# Mutating a minibinder against a Yersinia pestis regulator

The target is the AraC/XylS-type helix-turn-helix domain of the F1 operon positive regulatory protein from Yersinia pestis: NSIIQYIEENLESKFINIDCLVLYSGFSRRYLQISFKEYVGMPIGTYIRVRRASRAAALLRLTRLTIIEISAKLFYDSQQTFTREFKKIFGYTPRQYRMI

The starting binder has 86 residues: DEERLIEQMLGLLIYYFSKGNPKVKKEDAEEIREFALRIFIRFNDGKVTKEDLEDFEKAVDKVYGSMPKFLKEQTDKAIKVLEKKV

Structure prediction before any mutation:
Amino acid sequence: NSIIQYIEENLESKFINIDCLVLYSGFSRRYLQISFKEYVGMPIGTYIRVRRASRAAALLRLTRLTIIEISAKLFYDSQQTFTREFKKIFGYTPRQYRMI
Amino acid sequence: DEERLIEQMLGLLIYYFSKGNPKVKKEDAEEIREFALRIFIRFNDGKVTKEDLEDFEKAVDKVYGSMPKFLKEQTDKAIKVLEKKV
């Protein structure tokens, strides 16, 4: 799926939201939301948030990047936003996840 | 790349199984979510195997009977990727 590939290729390159995907694909917001959820089983915005957090989890375990650096690399609004979103998905703060 | 495929699949599994399911006992659902998380940690540490994913699929089948088609397809692709490491 070209939408999925676009998301994967750009997680660390720029901020991605539904508006980016509308522009990239030429499909309407409504069509993208409905067709993506039907195909993947979750809303497209949720998919993006989960993928961003999953990329962060890899960076936490595989690199020495600081929490602030990872947050910036993945285009979170702040370290606080990163911590909250990461914990929501993985059940640990970024610092906790790095240590377990 | 192949590692990004596995990362994608594992993150989605954790999320999908964290939402709860009224047709499944809370304890069983939580066990499946914890299983997915353990595998993701093993992946980040470079220790994940195809047997981890195969065992996970069996556990999901026992508790839920199935998983969404996309997630099943991604899991099967990840198993094939891991077969090449042997």
């Amino acid at each position: 799926n070209s939408i999925i590939q676009y998301i994967e290729e750009n997680l660390e390159s720029k901020f991605i939201n539904i508006d980016c995907l509308v522009l990239y694909s030429g499909f309407s917001r409504r069509y993208l939301q409905i067709s993506f959820k039907e195909y993947v089983g979750m809303p497209i915005g949720t998919y993006i948030r989960v993928r961003r957090a999953s990329r962060a989890a890899a960076l936490l375990r595989l690199t020495r990047l600081t929490i602030i650096e990872i947050s910036a690399k993945l285009f979170y609004d702040s370290q606080q936003t990163f911590t909250r979103e990461f914990k929501k998905i993985f059940g640990y703060t970024p610092r906790q996840y790095r240590m377990i | 790349d192949e590692e990004r495929l596995i990362e994608q699949m594992l993150g989605l599994l954790i999320y999908y199984f964290s939402k709860g399911n009224p047709k499944v006992k809370k304890e069983d659902a939580e066990e499946i979510r914890e299983f997915a998380l353990r595998i993701f940690i093993r992946f980040n540490d470079g220790k994940v195997t195809k047997e981890d994913l195969e065992d996970f699929e069996k556990a999901v089948d026992k508790v839920y009977g199935s998983m969404p088609k996309f997630l099943k397809e991604q899991t099967d692709k990840a198993i094939k990727v891991l077969e090449k490491k042997v």

The target site is mostly helical. It offers nonpolar surface around M42, Y47 and V50, two small alanines at 57 and 58, and the rings of F90, Y92 and Y97. Target R51, R55 and R61 supply positive charge.

On binder helix 1, E7 pairs with target R51 and R55, while L12 and Y15 cover the target's M42 region. Binder helix 2 reaches target R61 and Y97, and binder F70 rests against target I4, Y39 and V40.

All structures and outcomes here are computed, so experiments might tell a different story. Each step mutates the working design, meaning the best binder so far.

## Step 1

What happens with Y15→T and I41→L?

The pair is predicted to be severely damaging. Threonine still touches target M42 and V50 but no longer reaches T46, while the leucine keeps target Y97 and I100 and adds R61. Losing the broad aromatic ring is a plausible cause, though neither mutation is tested alone.

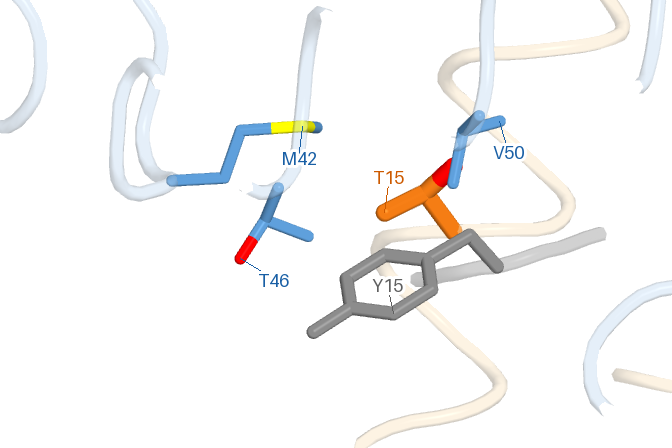
Y15→T beside target M42, T46 and V50, with the old side chain gray, the new one orange and target residues blue. Throughout, dashed lines are the polar contacts of just the one model drawn; some don't hold up in repeat predictions, and the text doesn't count them.

## Step 2

How does the binder fare with R4→Q and N44→L?

Computed binding goes down sharply. Glutamine gives up the salt bridge to target E12. Leucine reaches target A58 but cannot make asparagine's hydrogen bond to target Y97. Either missing polar link could contribute.

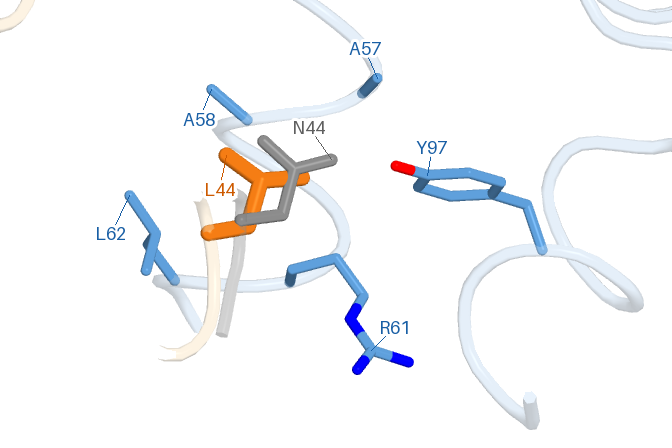
N44→L among target A58, R61 and Y97.

## Step 3

What follows from Q8→F with N44→V?

The result is a large predicted loss. Phenylalanine lies against target Y47 and R51 without glutamine's hydrogen bond to Y47. Valine meets target A58, R61 and L62 but drops the bond to Y97. The added nonpolar contact apparently fails to compensate.

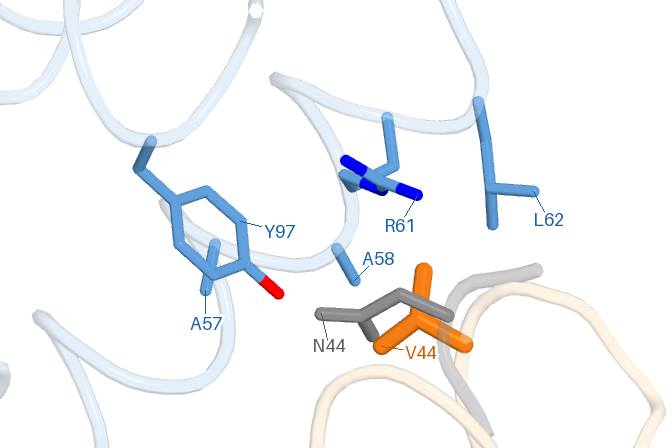
N44→V with target A58, R61 and L62.

## Step 4

What if R38→E accompanies N44→L?

This variant is inferior by the score. Leucine again trades the hydrogen bond to target Y97 for contact with A58. Binder position 38 has no stable target partner with either charge, so the contacts leave its role unexplained.

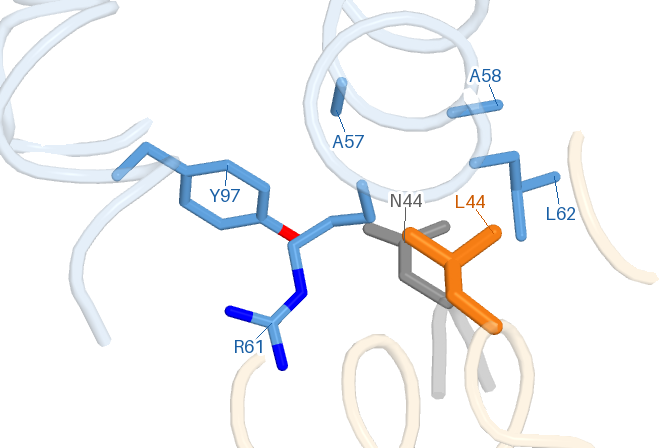
N44→L near target A57, A58 and R61.

## Step 5

How do Y15→M and N44→L behave together?

A weaker binder is expected. Methionine retains tyrosine's target partners, M42, T46 and V50, and leucine nestles against target A57, A58, R61 and Y97. A flexible chain may replace a ring imperfectly, but the pairing leaves that unproven.

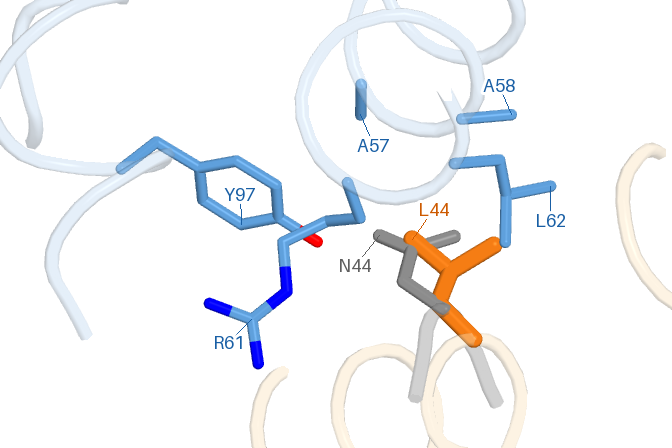
N44→L amid target A57, A58, R61 and Y97.

## Step 6

What is the effect of G11→A and D45→N?

Computed binding goes down. Alanine, like glycine, only grazes target V50 and S54. Asparagine turns the salt bridge with target R61 into a hydrogen bond, and the missing charge attraction may account for the loss.

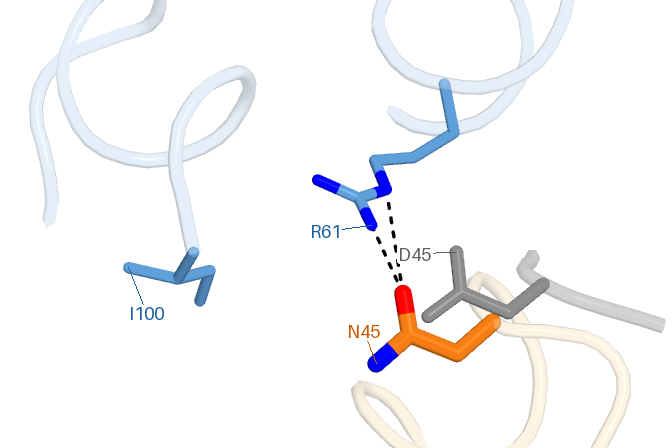
D45→N beside target R61 and I100.

## Step 7

What comes of Q8→E and G11→W?

They are predicted to be very damaging. The variant cannot be placed reliably on the target, so its contacts are unknown. Glutamine had bonded to target Y47, and glycine sat close to target V50 and S54, where tryptophan may not fit.

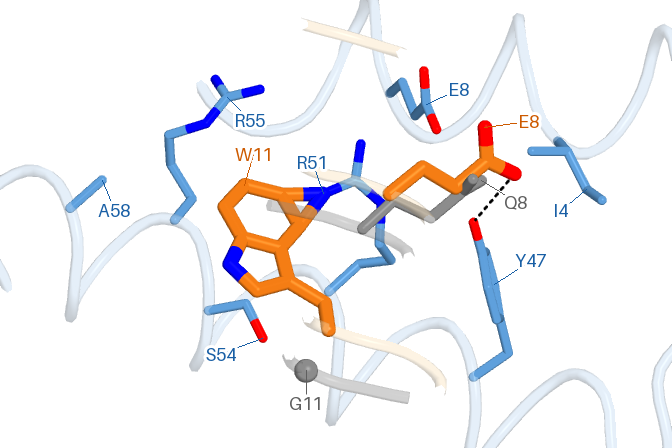
Q8→E and G11→W with target E8, Y47, R51 and S54.

## Step 8

How does I39→S combine with N44→L?

The pair is predicted to be advantageous, and both mutations enter the working design. Leucine lies against target A58 and R61 in place of asparagine's bond to Y97, and binder P68 now meets target V40 and G41.

Binder position 39 makes no lasting target contact before or after. Since N44→L also appears in three losing pairs, its companion seems to matter, perhaps by changing how the binder sits.

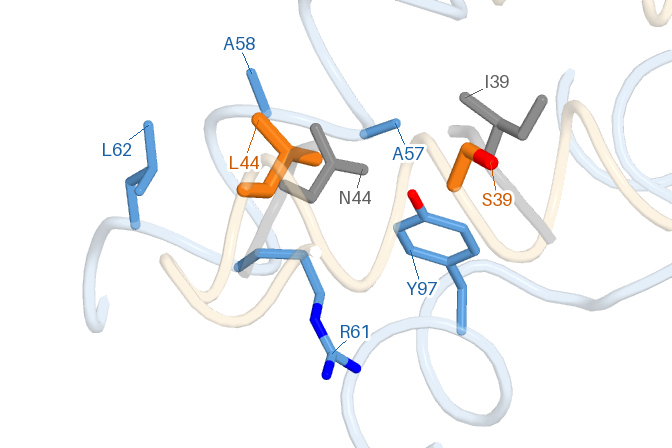
N44→L and I39→S, with target A58, R61 and Y97.

## Step 9

What do R33→V and L37→K change?

They are predicted to be tolerated, with no clear gain, and are not kept. Valine loses arginine's glancing approach to target I89 and F90. Position 37 leaves target Y92 for F90 and a backbone hydrogen bond with Y97. Binder D45 loses its salt bridge to target R61, possibly offsetting those additions.

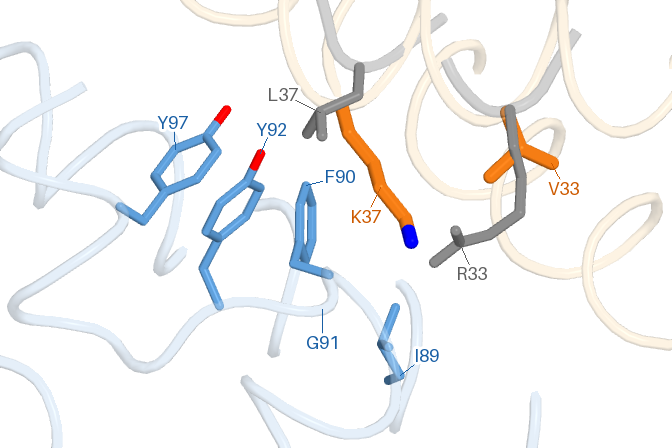
L37→K and R33→V near target F90, Y92 and Y97.

## Step 10

What results from E2→D, G20→M, L37→K and A78→L?

Computed binding goes up, and all four are carried forward. Methionine gives the binder loop a nonpolar contact with target M42 that glycine lacked. Lysine abandons target Y92 and only skims F90 and Y97, while binder positions 2 and 78 stay off the interface.

Elsewhere, binder L10 meets target F90, and the backbone of binder G11 bonds to target S54. No single mutation can take the credit.

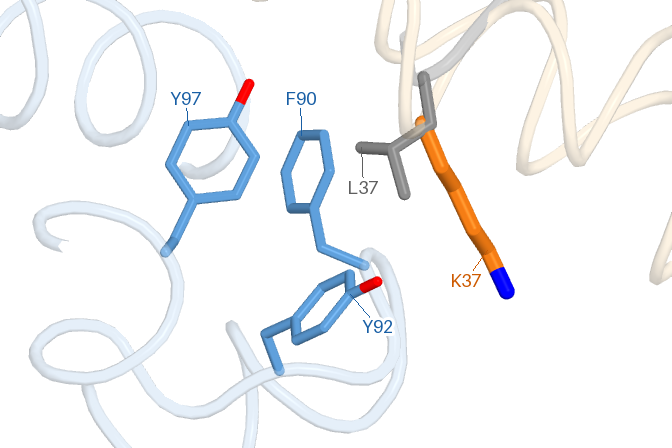
L37→K with target F90, Y92 and Y97.

## Step 11

Where do R4→Q, K25→S, R42→N and E83→K lead?

Computed binding holds about level, so the working design stands. Glutamine removes a positive charge near target R55 and bonds to target E8, but binder D45 loses its pairing with target R61. The other three positions have no steady target partners.

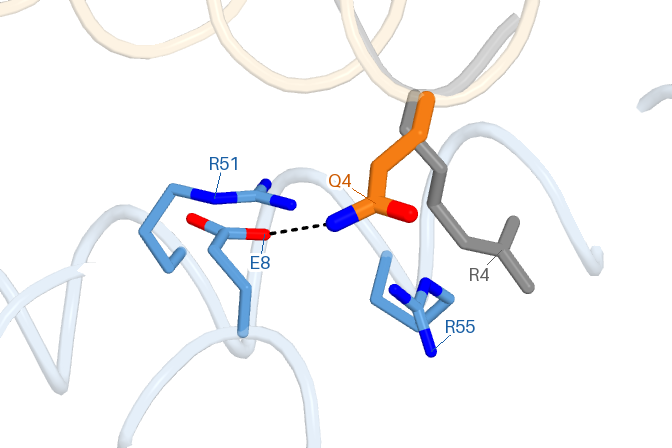
R4→Q near target E8, R51 and R55.

## Step 12

How does the design respond to L12→N and E83→K?

It is expected to be a much weaker binder. Asparagine touches target M42 and Y47 as leucine did, but burying a polar amide against those groups is probably costly. Suspicion falls there because binder position 83 is off the interface and its lysine was part of the tolerated set in step 11.

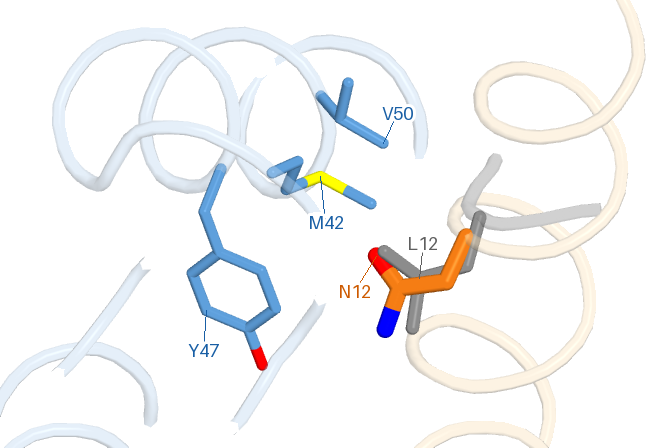
L12→N beside target M42, Y47 and V50.

## Step 13

What about M20→L with K69→W?

The variant is about equal by the score and is set aside. Leucine loses methionine's contact with target M42, while tryptophan leans on target Y39 as lysine did. Either the loop contact is dispensable or other changes make up for it.

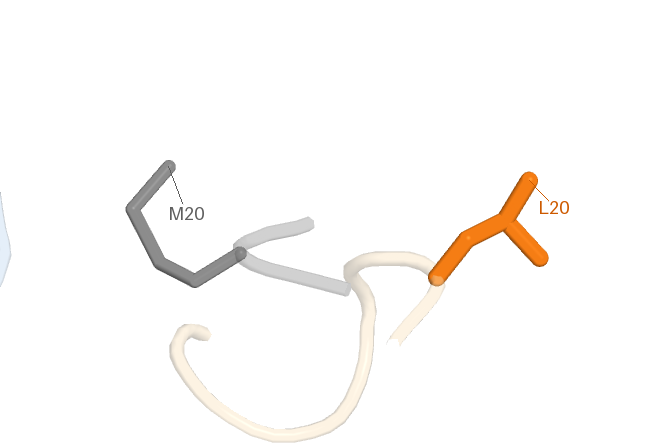
M20→L with the old binder laid onto the new pose and no target residue near enough to draw.

## Step 14

What do E3→L, R4→Q, L10→F and K37→L do together?

The set is predicted to be tolerated but is not adopted. Binder L3 settles against target L62, Q4 leaves target R55 for E8, and L37 regains target Y92. Phenylalanine, however, loses leucine's contact with target F90, so the effects may cancel.

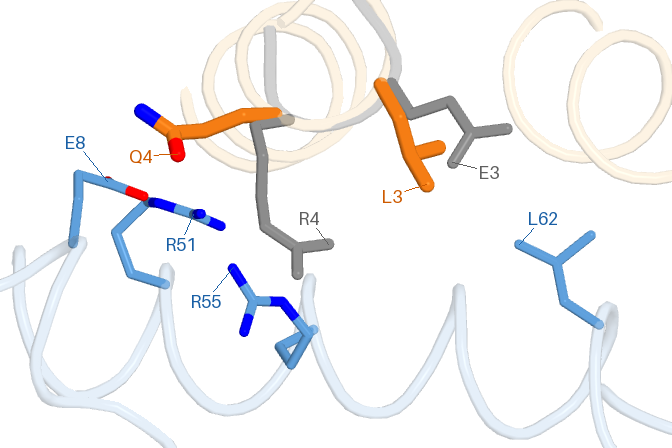
R4→Q and E3→L with target E8, R55 and L62.

## Step 15

What happens when E3→L is paired with L12→A?

There is a slight predicted gain, and both join the working design. The new leucine rests on target L62, which glutamate hardly reached. Alanine withdraws from target Y47 and only brushes M42 and V50. Taken with step 12, this suggests that binder position 12 accepts lost bulk more readily than added polarity.

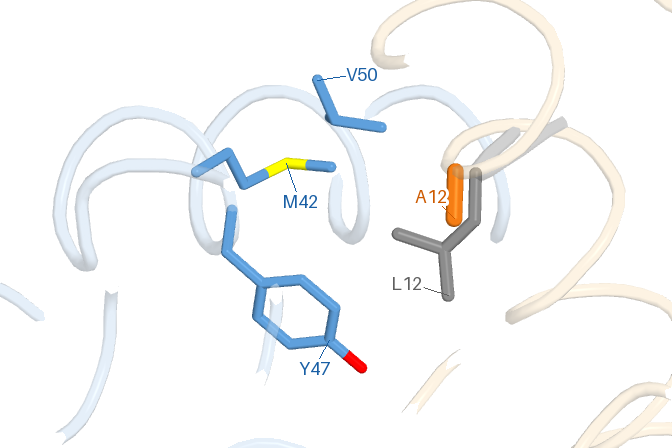
L12→A near target M42, Y47 and V50.

## Step 16

How do R4→Y, E7→I, Y15→I and K69→M fare?

The variant is far inferior by the score. Isoleucine at 7 forfeits the salt bridges to target R51 and R55, the likeliest cause, although it is not isolated. Binder Y4 still touches target R55, I15 retains target M42, T46 and V50, and M69 scarcely reaches target Y39.

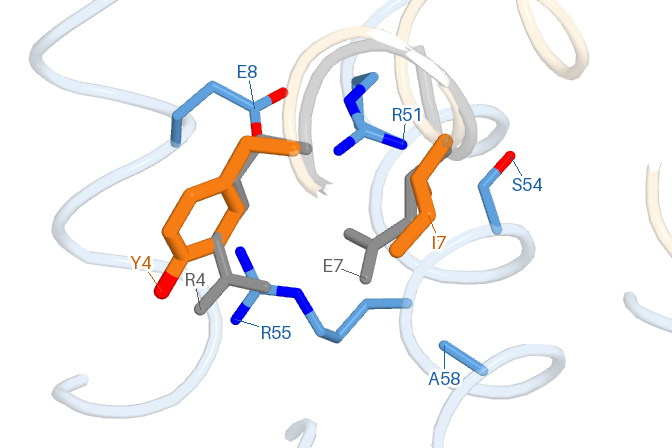
E7→I and R4→Y among target R51, S54, R55 and A58.

## Step 17

What is the outcome of A12→N, M20→K, K37→L and R38→K?

Computed binding goes down steeply. Asparagine puts an amide against target Y47, echoing step 12, and lysine at 20 loses methionine's contacts with target M42 and P43. Binder L37 shifts from target F90 to Y92, while binder K38 finds no stable partner. Added polarity around target M42 is a reasonable suspect.

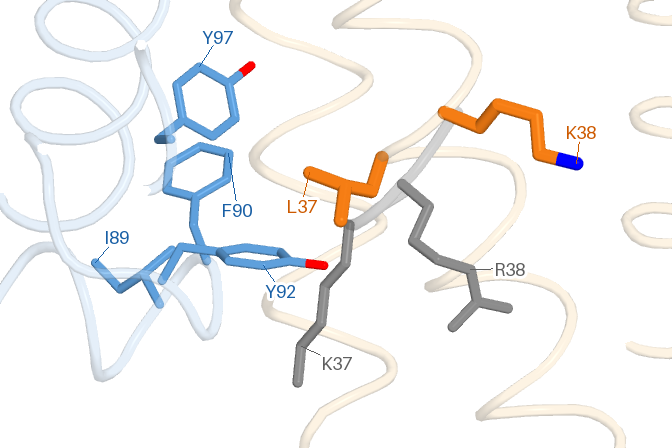
K37→L and R38→K with target F90, Y92 and Y97.

## Step 18

What does R4→Q do alongside R33→V?

A stronger binder is expected, and both mutations are retained. Glutamine touches target E8, whereas arginine lay against the like-charged target R55. Binder position 33 has no lasting contact either way. Reduced repulsion may help, but earlier combinations containing either mutation brought no gain, so any benefit seems to depend on context.

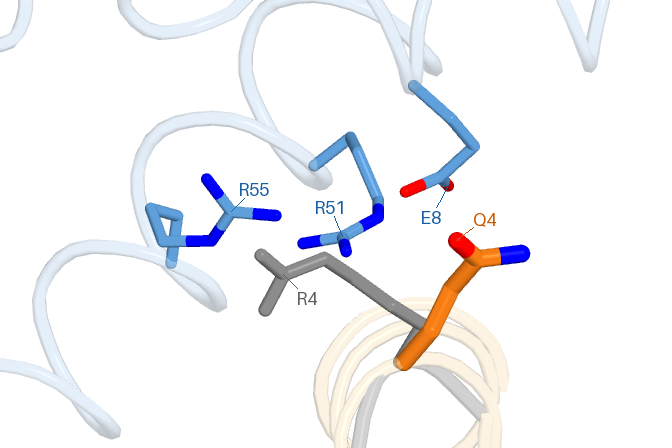
R4→Q beside target E8, R51 and R55.

## Step 19

What follows from D1→S, Q4→E, L10→F and K37→L?

Computed binding is essentially unchanged, and the working design stays. Glutamate puts a negative charge near target E8, and phenylalanine again loses target F90. Binder L37 keeps lysine's contact with that ring, and position 1 remains free. New contacts, such as binder L44 with target L62, may balance the costs.

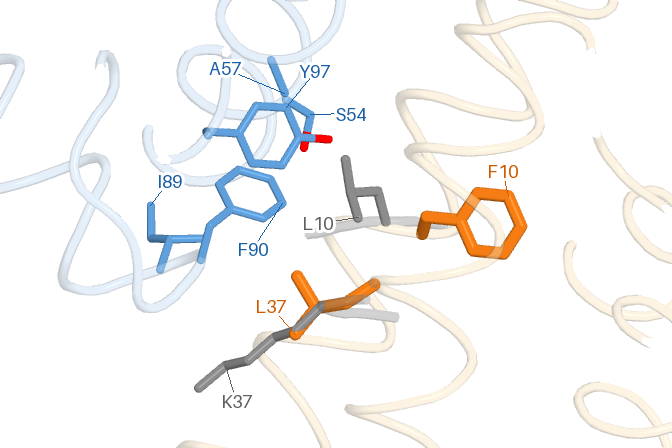
K37→L and L10→F near target I89, F90 and Y97.

## The resulting design

The overall best comes from step 18: DDLQLIEQMLGALIYYFSKMNPKVKKEDAEEIVEFAKRSFIRFLDGKVTKEDLEDFEKAVDKVYGSMPKFLKEQTDKLIKVLEKKV

It carries E2→D, E3→L, R4→Q, L12→A, G20→M, R33→V, L37→K, I39→S, N44→L and A78→L. It shows a large predicted gain over the start, and its interface is modelled with confidence.

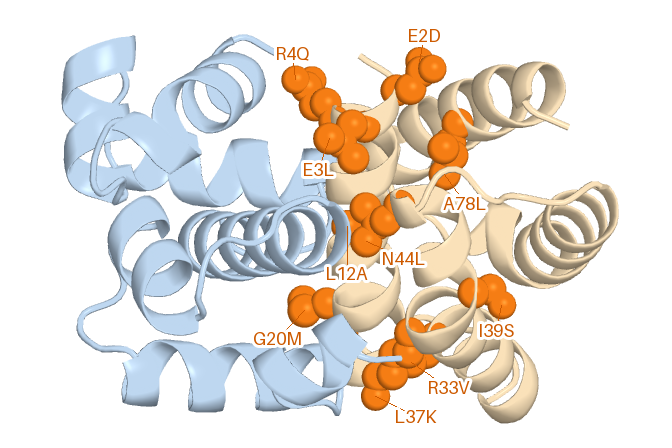
The whole final complex, with the target pale blue, the binder pale orange and side chains that differ from the start as orange spheres.

## What this target wants

The predictions favor acidic side chains facing the target's arginines: binder E7 for target R51 and R55, and binder D45 for target R61. Neutral glutamines at binder positions 4 and 8 suit the neighborhood of target E8.

They also favor broad nonpolar coverage. Binder Y15 and M20 cover the region around target M42, binder L10 and I14 meet target F90, and binder L3 meets target L62. Binder I41 and L44 together span target A57, A58, R61, Y97 and I100, while binder F70 lies against target I4, Y39, V40 and Y47. Binder I14 and F70 are never mutated, so their roles rest on structure alone.

The predictions argue against removing the acids at binder positions 7 and 45, enlarging G11, placing asparagine at 12, or replacing Q8 or Y15. Because every step combines mutations, each preference is an inference that may shift with the surrounding sequence.